# Nanobody mutants against a Klebsiella ProQ/FINO family protein

Target, a ProQ/FINO family protein from Klebsiella: WPDFDKGKFRPMKVGIKEQVKAYIDAHPDCGMTFGQWVQAVRVVTGRIEYQRCVKEGEPRYGIHGEPAGVVSAREAEYARLRVARIKARLDAFRDAREKKQHDA

Starting nanobody, numbered sequentially like the target: EVQLVESGGGLVQPGGSLRLSCAASGRILYIYASGWYRQAPGKGRELVAGIISIGGRTGYADSVKGRFTISRDNAKNTLYLQMNSLRPEDTAVYYCAFEIEDDDDYPFYTEEYWGQGTLVTVSS

Here is the predicted structure of the unmutated complex.
Amino acid sequence: WPDFDKGKFRPMKVGIKEQVKAYIDAHPDCGMTFGQWVQAVRVVTGRIEYQRCVKEGEPRYGIHGEPAGVVSAREAEYARLRVARIKARLDAFRDAREKKQHDA
Amino acid sequence: EVQLVESGGGLVQPGGSLRLSCAASGRILYIYASGWYRQAPGKGRELVAGIISIGGRTGYADSVKGRFTISRDNAKNTLYLQMNSLRPEDTAVYYCAFEIEDDDDYPFYTEEYWGQGTLVTVSS
Repeated sequence: WPDFDKGKFRPMKVGIKEQVKAYIDAHPDCGMTFGQWVQAVRVVTGRIEYQRCVKEGEPRYGIHGEPAGVVSAREAEYARLRVARIKARLDAFRDAREKKQHDA
Repeated sequence: EVQLVESGGGLVQPGGSLRLSCAASGRILYIYASGWYRQAPGKGRELVAGIISIGGRTGYADSVKGRFTISRDNAKNTLYLQMNSLRPEDTAVYYCAFEIEDDDDYPFYTEEYWGQGTLVTVSS
């Protein structure tokens, strides 16, 4: 699942939920349920690094790496707003978020 | 449509306690983050406390650490702020905010929803 690779984030296509559901239905032995995929993507899209790649004109990608549309100006604006919210939380949460150095 | 309703504000003496509540209703697929903000007269809005749903992490502004506790009842989609040892400088309008995934064609798009605010006054 390339979209889950750290450091290689890219904008996901519109309709990716339907694409993944169809793939999982066709490959029941793939080792992932649709619910598991949804939760994993929420982790990915909640990362500031993902939102920072969502810029106007950038290609969106399906699960096989195929280009599938582009990021619109409005979508890029929403991504910038989400970056600002995430950053504000990280700045306020200068808590004991223990760094797992080998995970970085 | 998501609506947030705050309650629990009021007038309290220094050293007193208040508990703020914020109930969310409407179409809620997933709550990514939630938090309490405050705005004192003549000042900007600041983050007081927040919860990030993934990992369950909480964070607090330095000025409230050890005195305020944020929590959320996921079954009721209700956010709380327990405020203890209140000081006059805590006087502000308190707002709740939720970042929520709604039903959208775009991959995991979210919107931010705000309450209308509840006034907390800490005075002798």

Every structure here is computed, and every binding outcome is inferred from those models rather than measured.

## 1. p.Tyr32His and p.Glu99Asp

In the starting binder, the first reference, CDR1 Tyr32 rests against target Arg42 and Arg82, while CDR3 Glu99 forms salt bridges with target Arg82, Arg85 and Arg89. The mutant, modelled with the target, is seemingly a weaker binder. Both new residues lose target Arg82, probably because they are shorter.

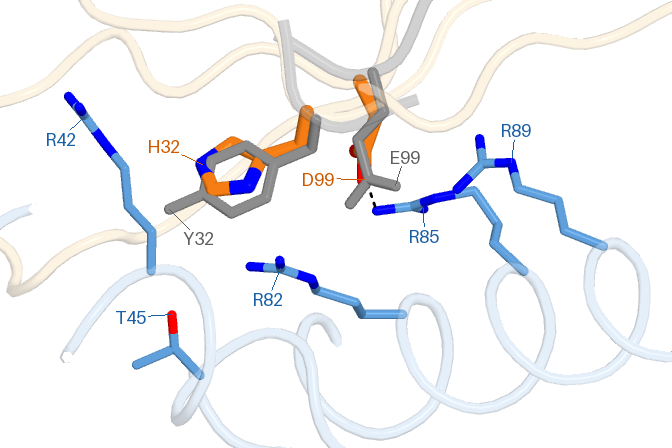
Mutations p.Glu99Asp and p.Tyr32His (old side chains gray, new orange) beside target Arg42, Arg82, Arg85 and Arg89 (blue). In every panel, a dashed line is a polar contact in that particular model; the text counts only contacts that most of the models share.

## 2. p.Arg57Gln and p.Glu112Gln

The binder's CDR2 Arg57 lies against the like-charged target Arg97, and CDR3 Glu112 pairs with target Arg85. The substitutions are about neutral for predicted affinity, and neither is kept. Gln57 only grazes target Phe93, while Gln112 touches Arg85 without a salt bridge. Relieved repulsion may offset lost attraction.

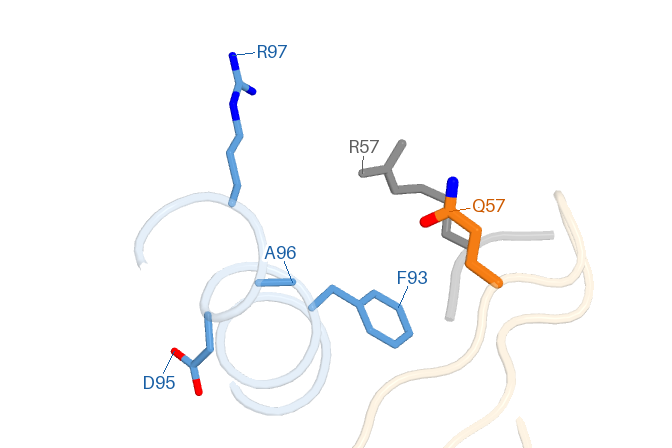
Mutation p.Arg57Gln near target Phe93 and Arg97.

## 3. p.Tyr32Asn and p.Asp105Tyr

Binder Tyr32 contacts target Arg42 and Arg82, while CDR3 Asp105 skims target Val14 and Gly15. With these mutations, the binder ends up binding better in the model and becomes the reference.

Asn32 makes little contact, but Tyr105 settles against target Val14. Binder Phe108 gains a backbone hydrogen bond to target Arg82, although Glu101 loses its salt bridge to target Lys17. The ring may cover valine better than a carboxylate does, but neither mutation is tested alone.

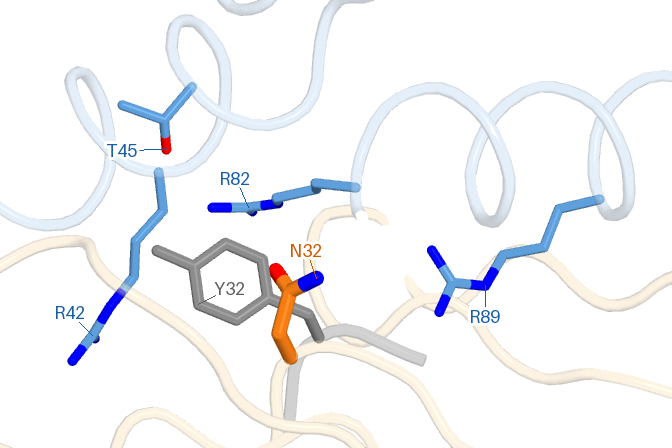
Mutation p.Tyr32Asn with target Arg42, Arg82 and Arg89.

## 4. p.Ile54Tyr and p.Glu99Gln

The binder's CDR2 Ile54 leans on target Arg42, and Glu99 engages target Arg82, Arg85 and Arg89. When both mutations go in, predicted affinity falls sharply, and no reliable pose emerges. Glutamine has glutamate's length without its charge, so lost salt bridges are a plausible cause, as is tyrosine's bulk.

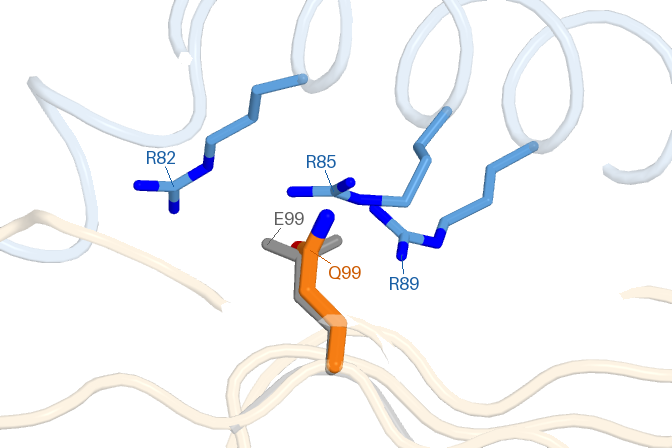
Mutation p.Glu99Gln, overlaid on the reference pose, with target Arg82, Arg85 and Arg89.

## 5. p.Ile52Leu and p.Thr110Ser

The binder's CDR2 Ile52 nestles against target Arg89 and Phe93. Its CDR3 Thr110 touches target Arg82 and hydrogen-bonds to Arg85. The mutant shows greatly reduced predicted binding. Leu52 retains only Phe93, and Ser110 merely brushes its partners. Both mutations remove a beta branch, which may help hold these side chains in place.

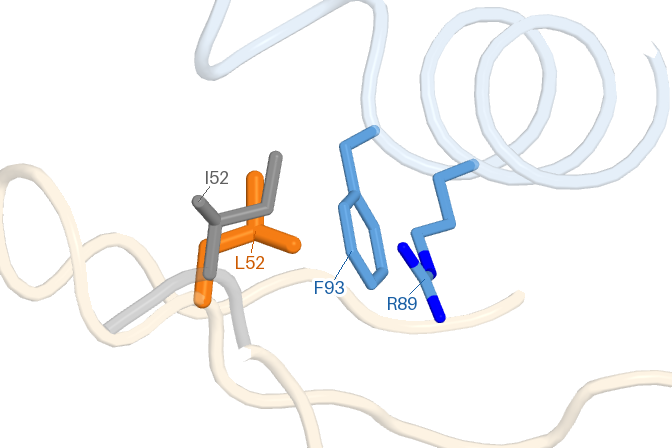
Mutation p.Ile52Leu with target Arg89 and Phe93.

## 6. p.Ile54Gln and p.Pro107Gln

Binder Ile54 meets target Arg42, and CDR3 Pro107 sits against target Ile16. The effect of this pair is that predicted binding gets much weaker. Both glutamines make only glancing contacts, suggesting that these flexible amides replace compact nonpolar packing without finding polar partners.

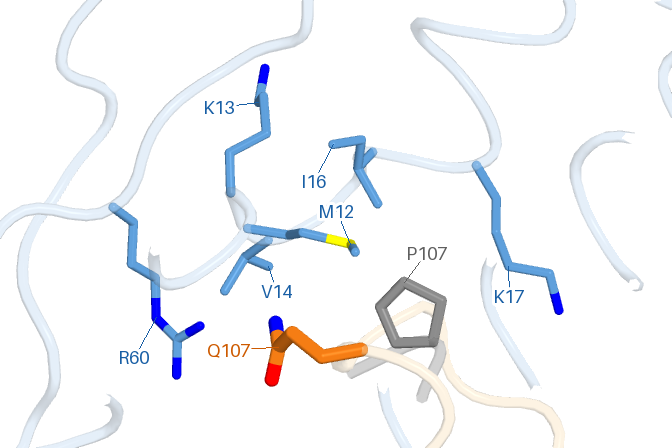
Mutation p.Pro107Gln near target Val14, Ile16 and Lys17.

## 7. p.Gly59Ala and p.Phe108Gly

The binder's CDR2 Gly59 grazes target Ala92 and Phe93, while CDR3 Phe108 lodges among target Lys17, Trp37, Val41 and Arg42. The modelled mutant is seemingly a weaker binder. Ala59 adds little, and Gly108 keeps only the backbone hydrogen bond to target Arg82. Losing the ring probably outweighs a new hydrogen bond from binder Tyr105 to target Glu75.

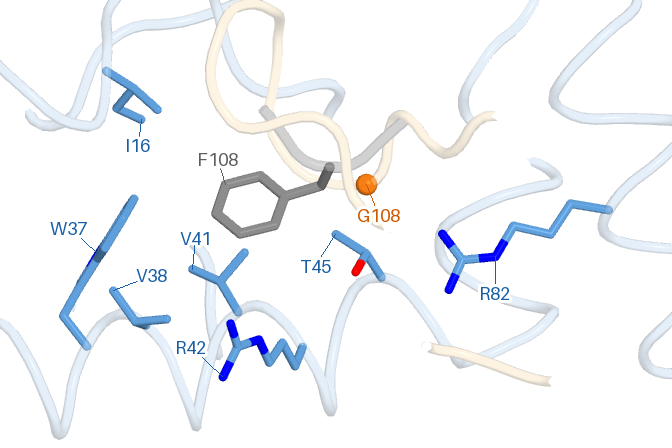
Mutation p.Phe108Gly with target Trp37, Val41, Arg42 and Arg82.

## 8. p.Tyr109Glu and p.Thr110Ser

The binder's CDR3 Tyr109 lies against target Tyr78, and Thr110 contacts target Arg82 and Arg85. The substitutions reduce predicted affinity. Glu109 still touches Tyr78 and pairs with target Arg74, but approaches target Glu75, whose charge may cancel the benefit. Ser110 hydrogen-bonds to Arg82 instead of Arg85.

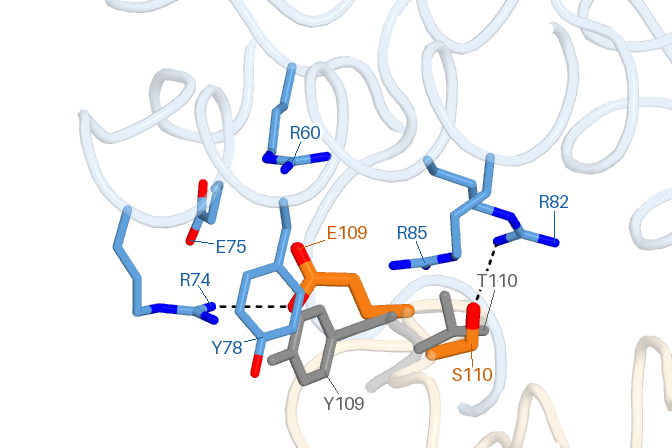
Mutations p.Tyr109Glu and p.Thr110Ser with target Arg74, Glu75, Tyr78, Arg82 and Arg85.

## 9. p.Glu99Lys and p.Glu111Asn

Binder Glu99 pairs with target Arg82, Arg85 and Arg89, whereas CDR3 Glu111 has no consistent partner. As for this pair, the binder is predicted to bind far worse and cannot be placed with confidence. A lysine facing clustered arginines is the likelier culprit.

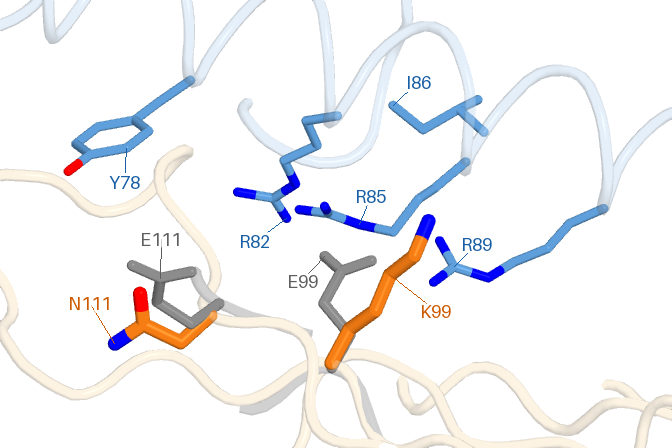
Mutations p.Glu99Lys and p.Glu111Asn, overlaid on the reference pose, with target Arg82, Arg85 and Arg89.

## 10. p.Arg57Thr and p.Glu101Asn

In this reference, binder Arg57 only brushes target Phe93, and CDR3 Glu101 forms a salt bridge with target Arg42. With both mutations in, computed affinity drops steeply and the pose becomes uncertain. Because mutant 2 tolerates losing Arg57, suspicion falls mainly on the missing charge at 101.

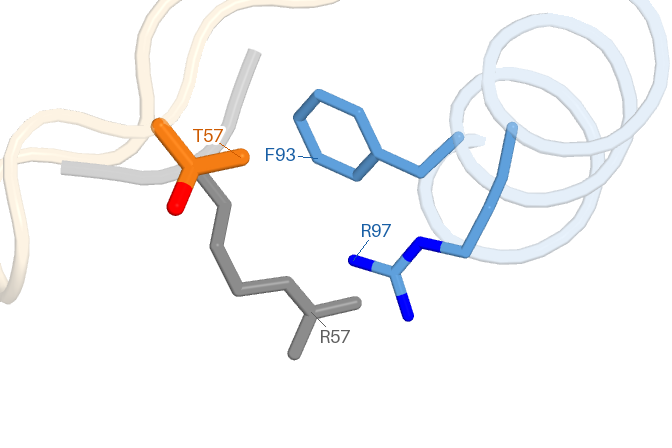
Mutation p.Arg57Thr near target Phe93 and Arg97.

## 11. p.Tyr30Ile and p.Glu112Asp

The binder's CDR1 Tyr30 rests on target Arg42, and Glu112 on target Arg85. The mutant shows much poorer predicted binding, with no dependable pose. Isoleucine lacks a flat ring to lay against arginine and aspartate has less reach, but their effects cannot be separated.

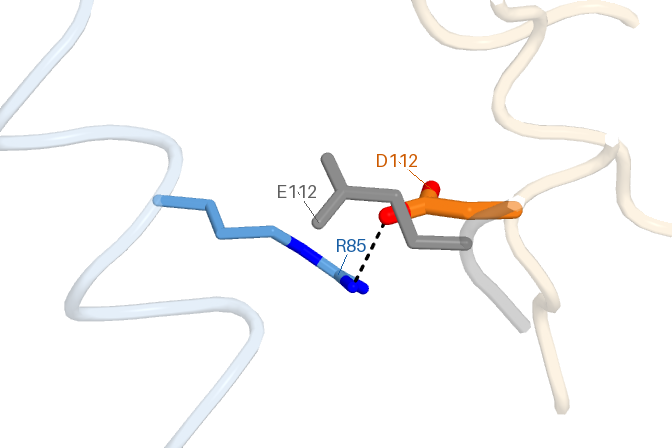
Mutation p.Glu112Asp beside target Arg85.

## 12. p.Glu101Val and p.Thr110Ala

Binder Glu101 pairs with target Arg42, and Thr110 hydrogen-bonds to target Arg85. Binding is expected to become much weaker, and the model settles on no trustworthy arrangement. Neither nonpolar side chain can reproduce those polar interactions, which may explain the loss.

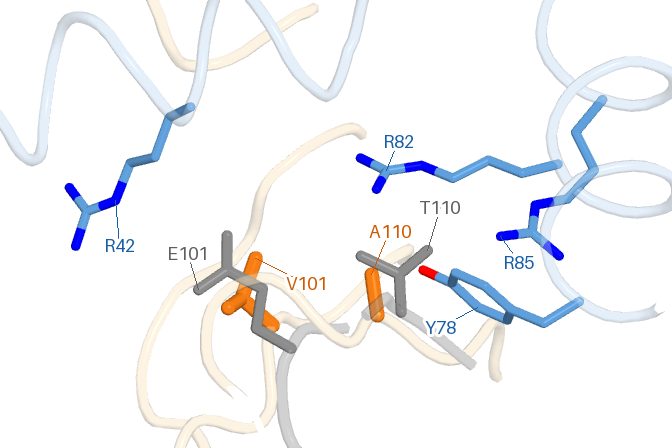
Mutations p.Thr110Ala and p.Glu101Val with target Arg42, Arg82 and Arg85.

## 13. p.Tyr106Asp and p.Thr110Ser

The binder's CDR3 Tyr106 touches target Val14 and hydrogen-bonds to Glu75, while Thr110 meets target Arg82 and Arg85. In the modelled complex, the mutant seems a weaker binder. Asp106 has no lasting contact, Ser110 makes only faint ones, and binder Phe108 loses its backbone hydrogen bond. A new salt bridge from binder Asp103 to target Lys17 apparently cannot compensate.

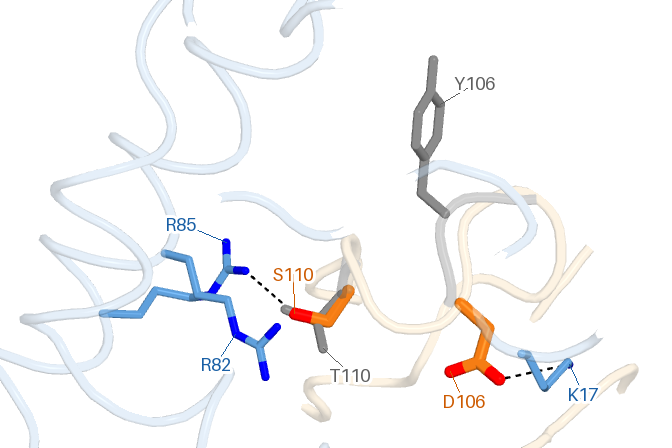
Mutations p.Tyr106Asp and p.Thr110Ser, with the reference overlaid on the mutant's pose, near target Lys17, Arg82 and Arg85.

## 14. p.Glu99Arg and p.Tyr109Gly

Binder Glu99 faces target Arg82, Arg85 and Arg89, and Tyr109 adjoins target Tyr78. The substitutions greatly reduce predicted affinity, leaving no credible pose. Charge reversal at 99 probably brings repulsion, as with lysine, while glycine also gives up the aromatic contact.

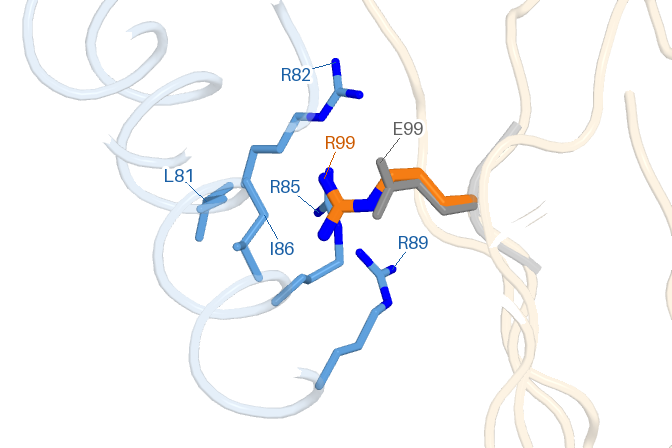
Mutation p.Glu99Arg, overlaid on the reference pose, with target Arg82, Arg85 and Arg89.

## 15. p.Arg57Trp and p.Pro107Asp

Binder Arg57 skims target Phe93, and Pro107 touches target Ile16. With this pair, the binder ends up binding better in the prediction, and both mutations carry forward into a new reference.

Trp57 lies against target Phe93 and Arg97, offering a broad surface without positive charge. Asp107 hydrogen-bonds to the backbone of target Gly15, Ile16 and Lys17, where successive amide groups plausibly cradle its carboxylate. Binder Asp103 also pairs with target Lys17, and Tyr105 reaches target Arg74 and Tyr78. Either mutation, or both, could drive the gain.

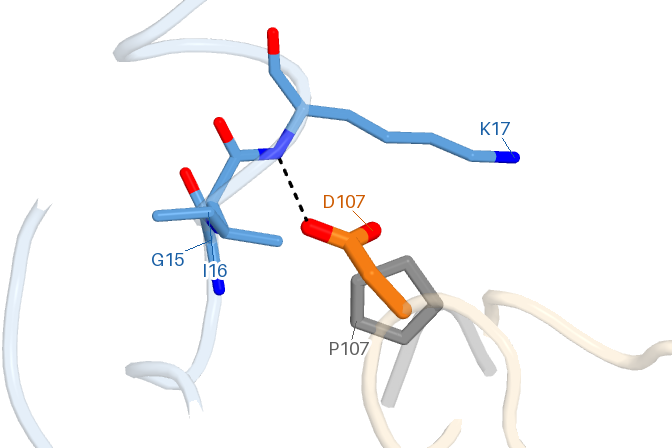
Mutation p.Pro107Asp with target Gly15, Ile16 and Lys17.

## 16. p.Phe108Leu and p.Thr110Ile

Binder Phe108 sits among target Lys17, Trp37, Val38, Val41 and Arg42, and Thr110 hydrogen-bonds to target Arg85. Introducing both mutations makes predicted affinity fall sharply. Leu108 retains only Val41. Ile110 still touches target Arg82 and gains a backbone hydrogen bond to Tyr78, but loses Arg85. Hydrophobicity alone seems insufficient to replace the ring and the hydroxyl.

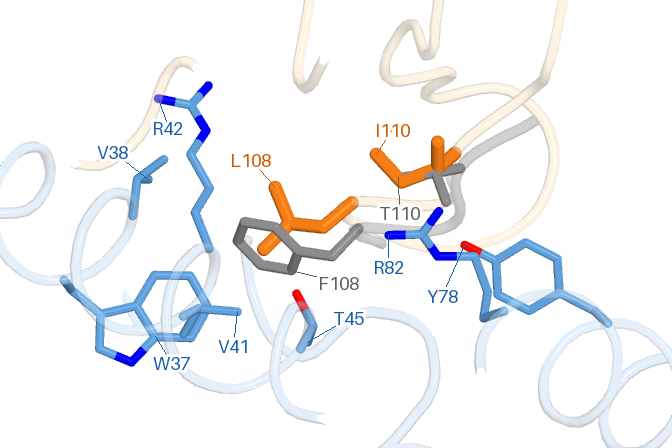
Mutations p.Phe108Leu and p.Thr110Ile with target Trp37, Val38, Val41, Arg42, Tyr78 and Arg82.

## 17. p.Glu101Phe and p.Asp107Pro

Binder Glu101 pairs with target Arg42, and Asp107 grips the target backbone from Gly15 to Lys17. The mutant shows strongly reduced binding in the model. Phe101 touches Arg42 without a salt bridge, and Pro107 shifts to target Val41. Losing both acidic anchors is the probable cause.

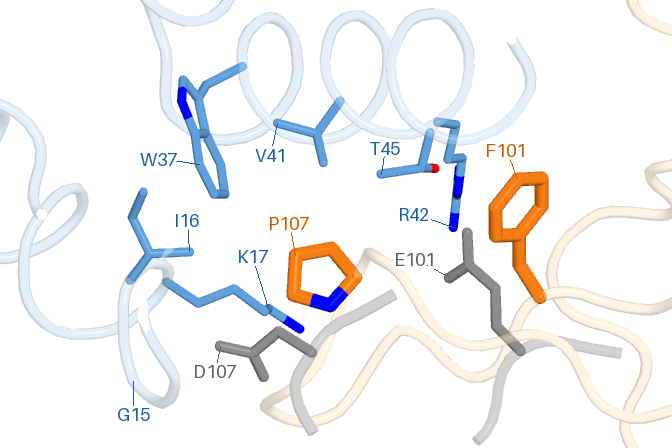
Mutations p.Asp107Pro and p.Glu101Phe with target Gly15, Ile16, Lys17, Val41 and Arg42.

## 18. p.Tyr109Gly and p.Thr110Ser

Binder Tyr109 contacts target Tyr78, and Thr110 target Arg82 and Arg85. The predicted effect is much weaker binding. Both new residues make only marginal contact, and binder Asp107 loses its hydrogen bond to target Gly15, suggesting that the loosening spreads along CDR3.

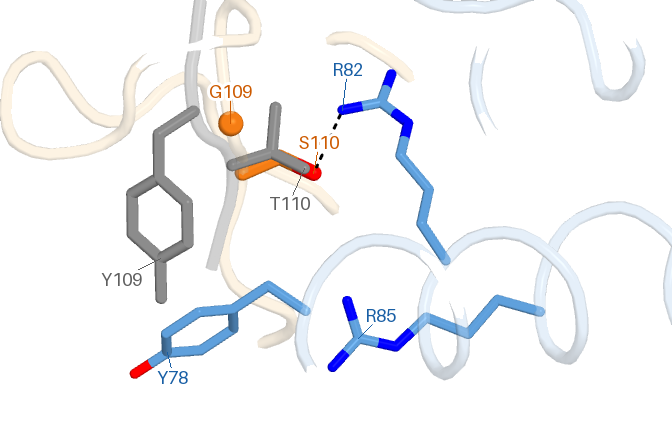
Mutations p.Thr110Ser and p.Tyr109Gly with target Tyr78, Arg82 and Arg85.

## 19. p.Trp57Gly and p.Tyr106Glu

Binder Trp57 covers target Phe93 and Arg97, and Tyr106 target Val14 and Glu75. Modelled with the target, the mutant is seemingly a weaker binder. Gly57 loses contact, while Glu106 pairs with target Arg60 but lies near Glu75. Lost aromatic packing and nearby like charge probably outweigh the new salt bridge.

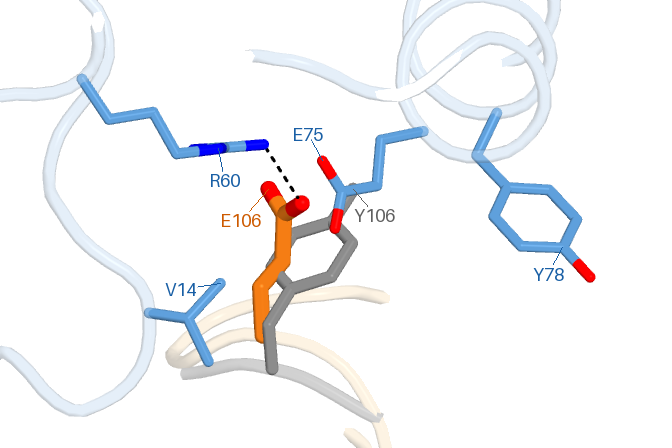
Mutation p.Tyr106Glu with target Val14, Arg60, Glu75 and Tyr78.

## The final design

Mutant 15 is the best overall, carrying p.Tyr32Asn, p.Arg57Trp, p.Asp105Tyr and p.Pro107Asp. It is predicted to bind far better than the starting nanobody, with moderate confidence in the interface.

Final sequence: EVQLVESGGGLVQPGGSLRLSCAASGRILYINASGWYRQAPGKGRELVAGIISIGGWTGYADSVKGRFTISRDNAKNTLYLQMNSLRPEDTAVYYCAFEIEDDDYYDFYTEEYWGQGTLVTVSS

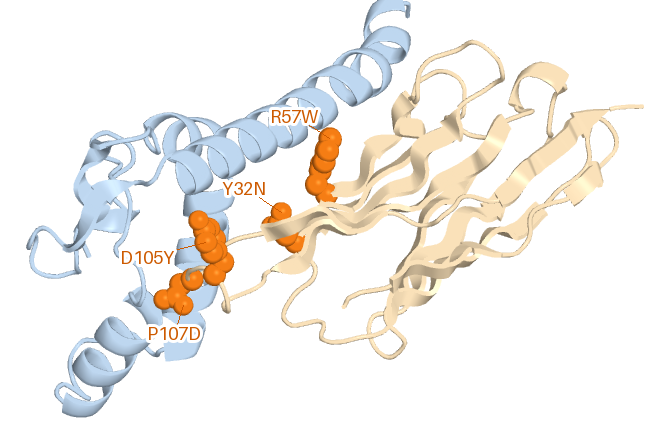
The final complex, with the target pale blue, the binder pale orange and side chains that differ from the start as orange spheres.

## What the predictions favor

Because mutations come in pairs, individual preferences remain inferences. CDR3 carries most of the interface, and the predictions favor acidic side chains at specific sites. Binder Glu99 meets target Arg82, Arg85 and Arg89, Glu101 meets target Arg42, and Asp107 fits the target backbone from Gly15 to Lys17. Binder Thr110 supplies a branched side chain and a hydroxyl beside target Arg82 and Arg85.

The models also favor aromatic surfaces: binder Phe108 against target Trp37, Val38 and Val41, tyrosines at 105, 106 and 109 along target Val14, Glu75 and Tyr78, and Trp57 against target Phe93 and Arg97. Binder Tyr30, Ile52 and Ile54 add supporting contacts, while position 32 accepts a small asparagine.

The predictions argue against shortening, neutralizing or reversing the acid at 99, removing the charge at 101, shrinking Phe108 or replacing Thr110. Although this target surface is rich in arginine, extra acids at 106 or 109 are disfavored, probably because they sacrifice a ring and sit near target Glu75.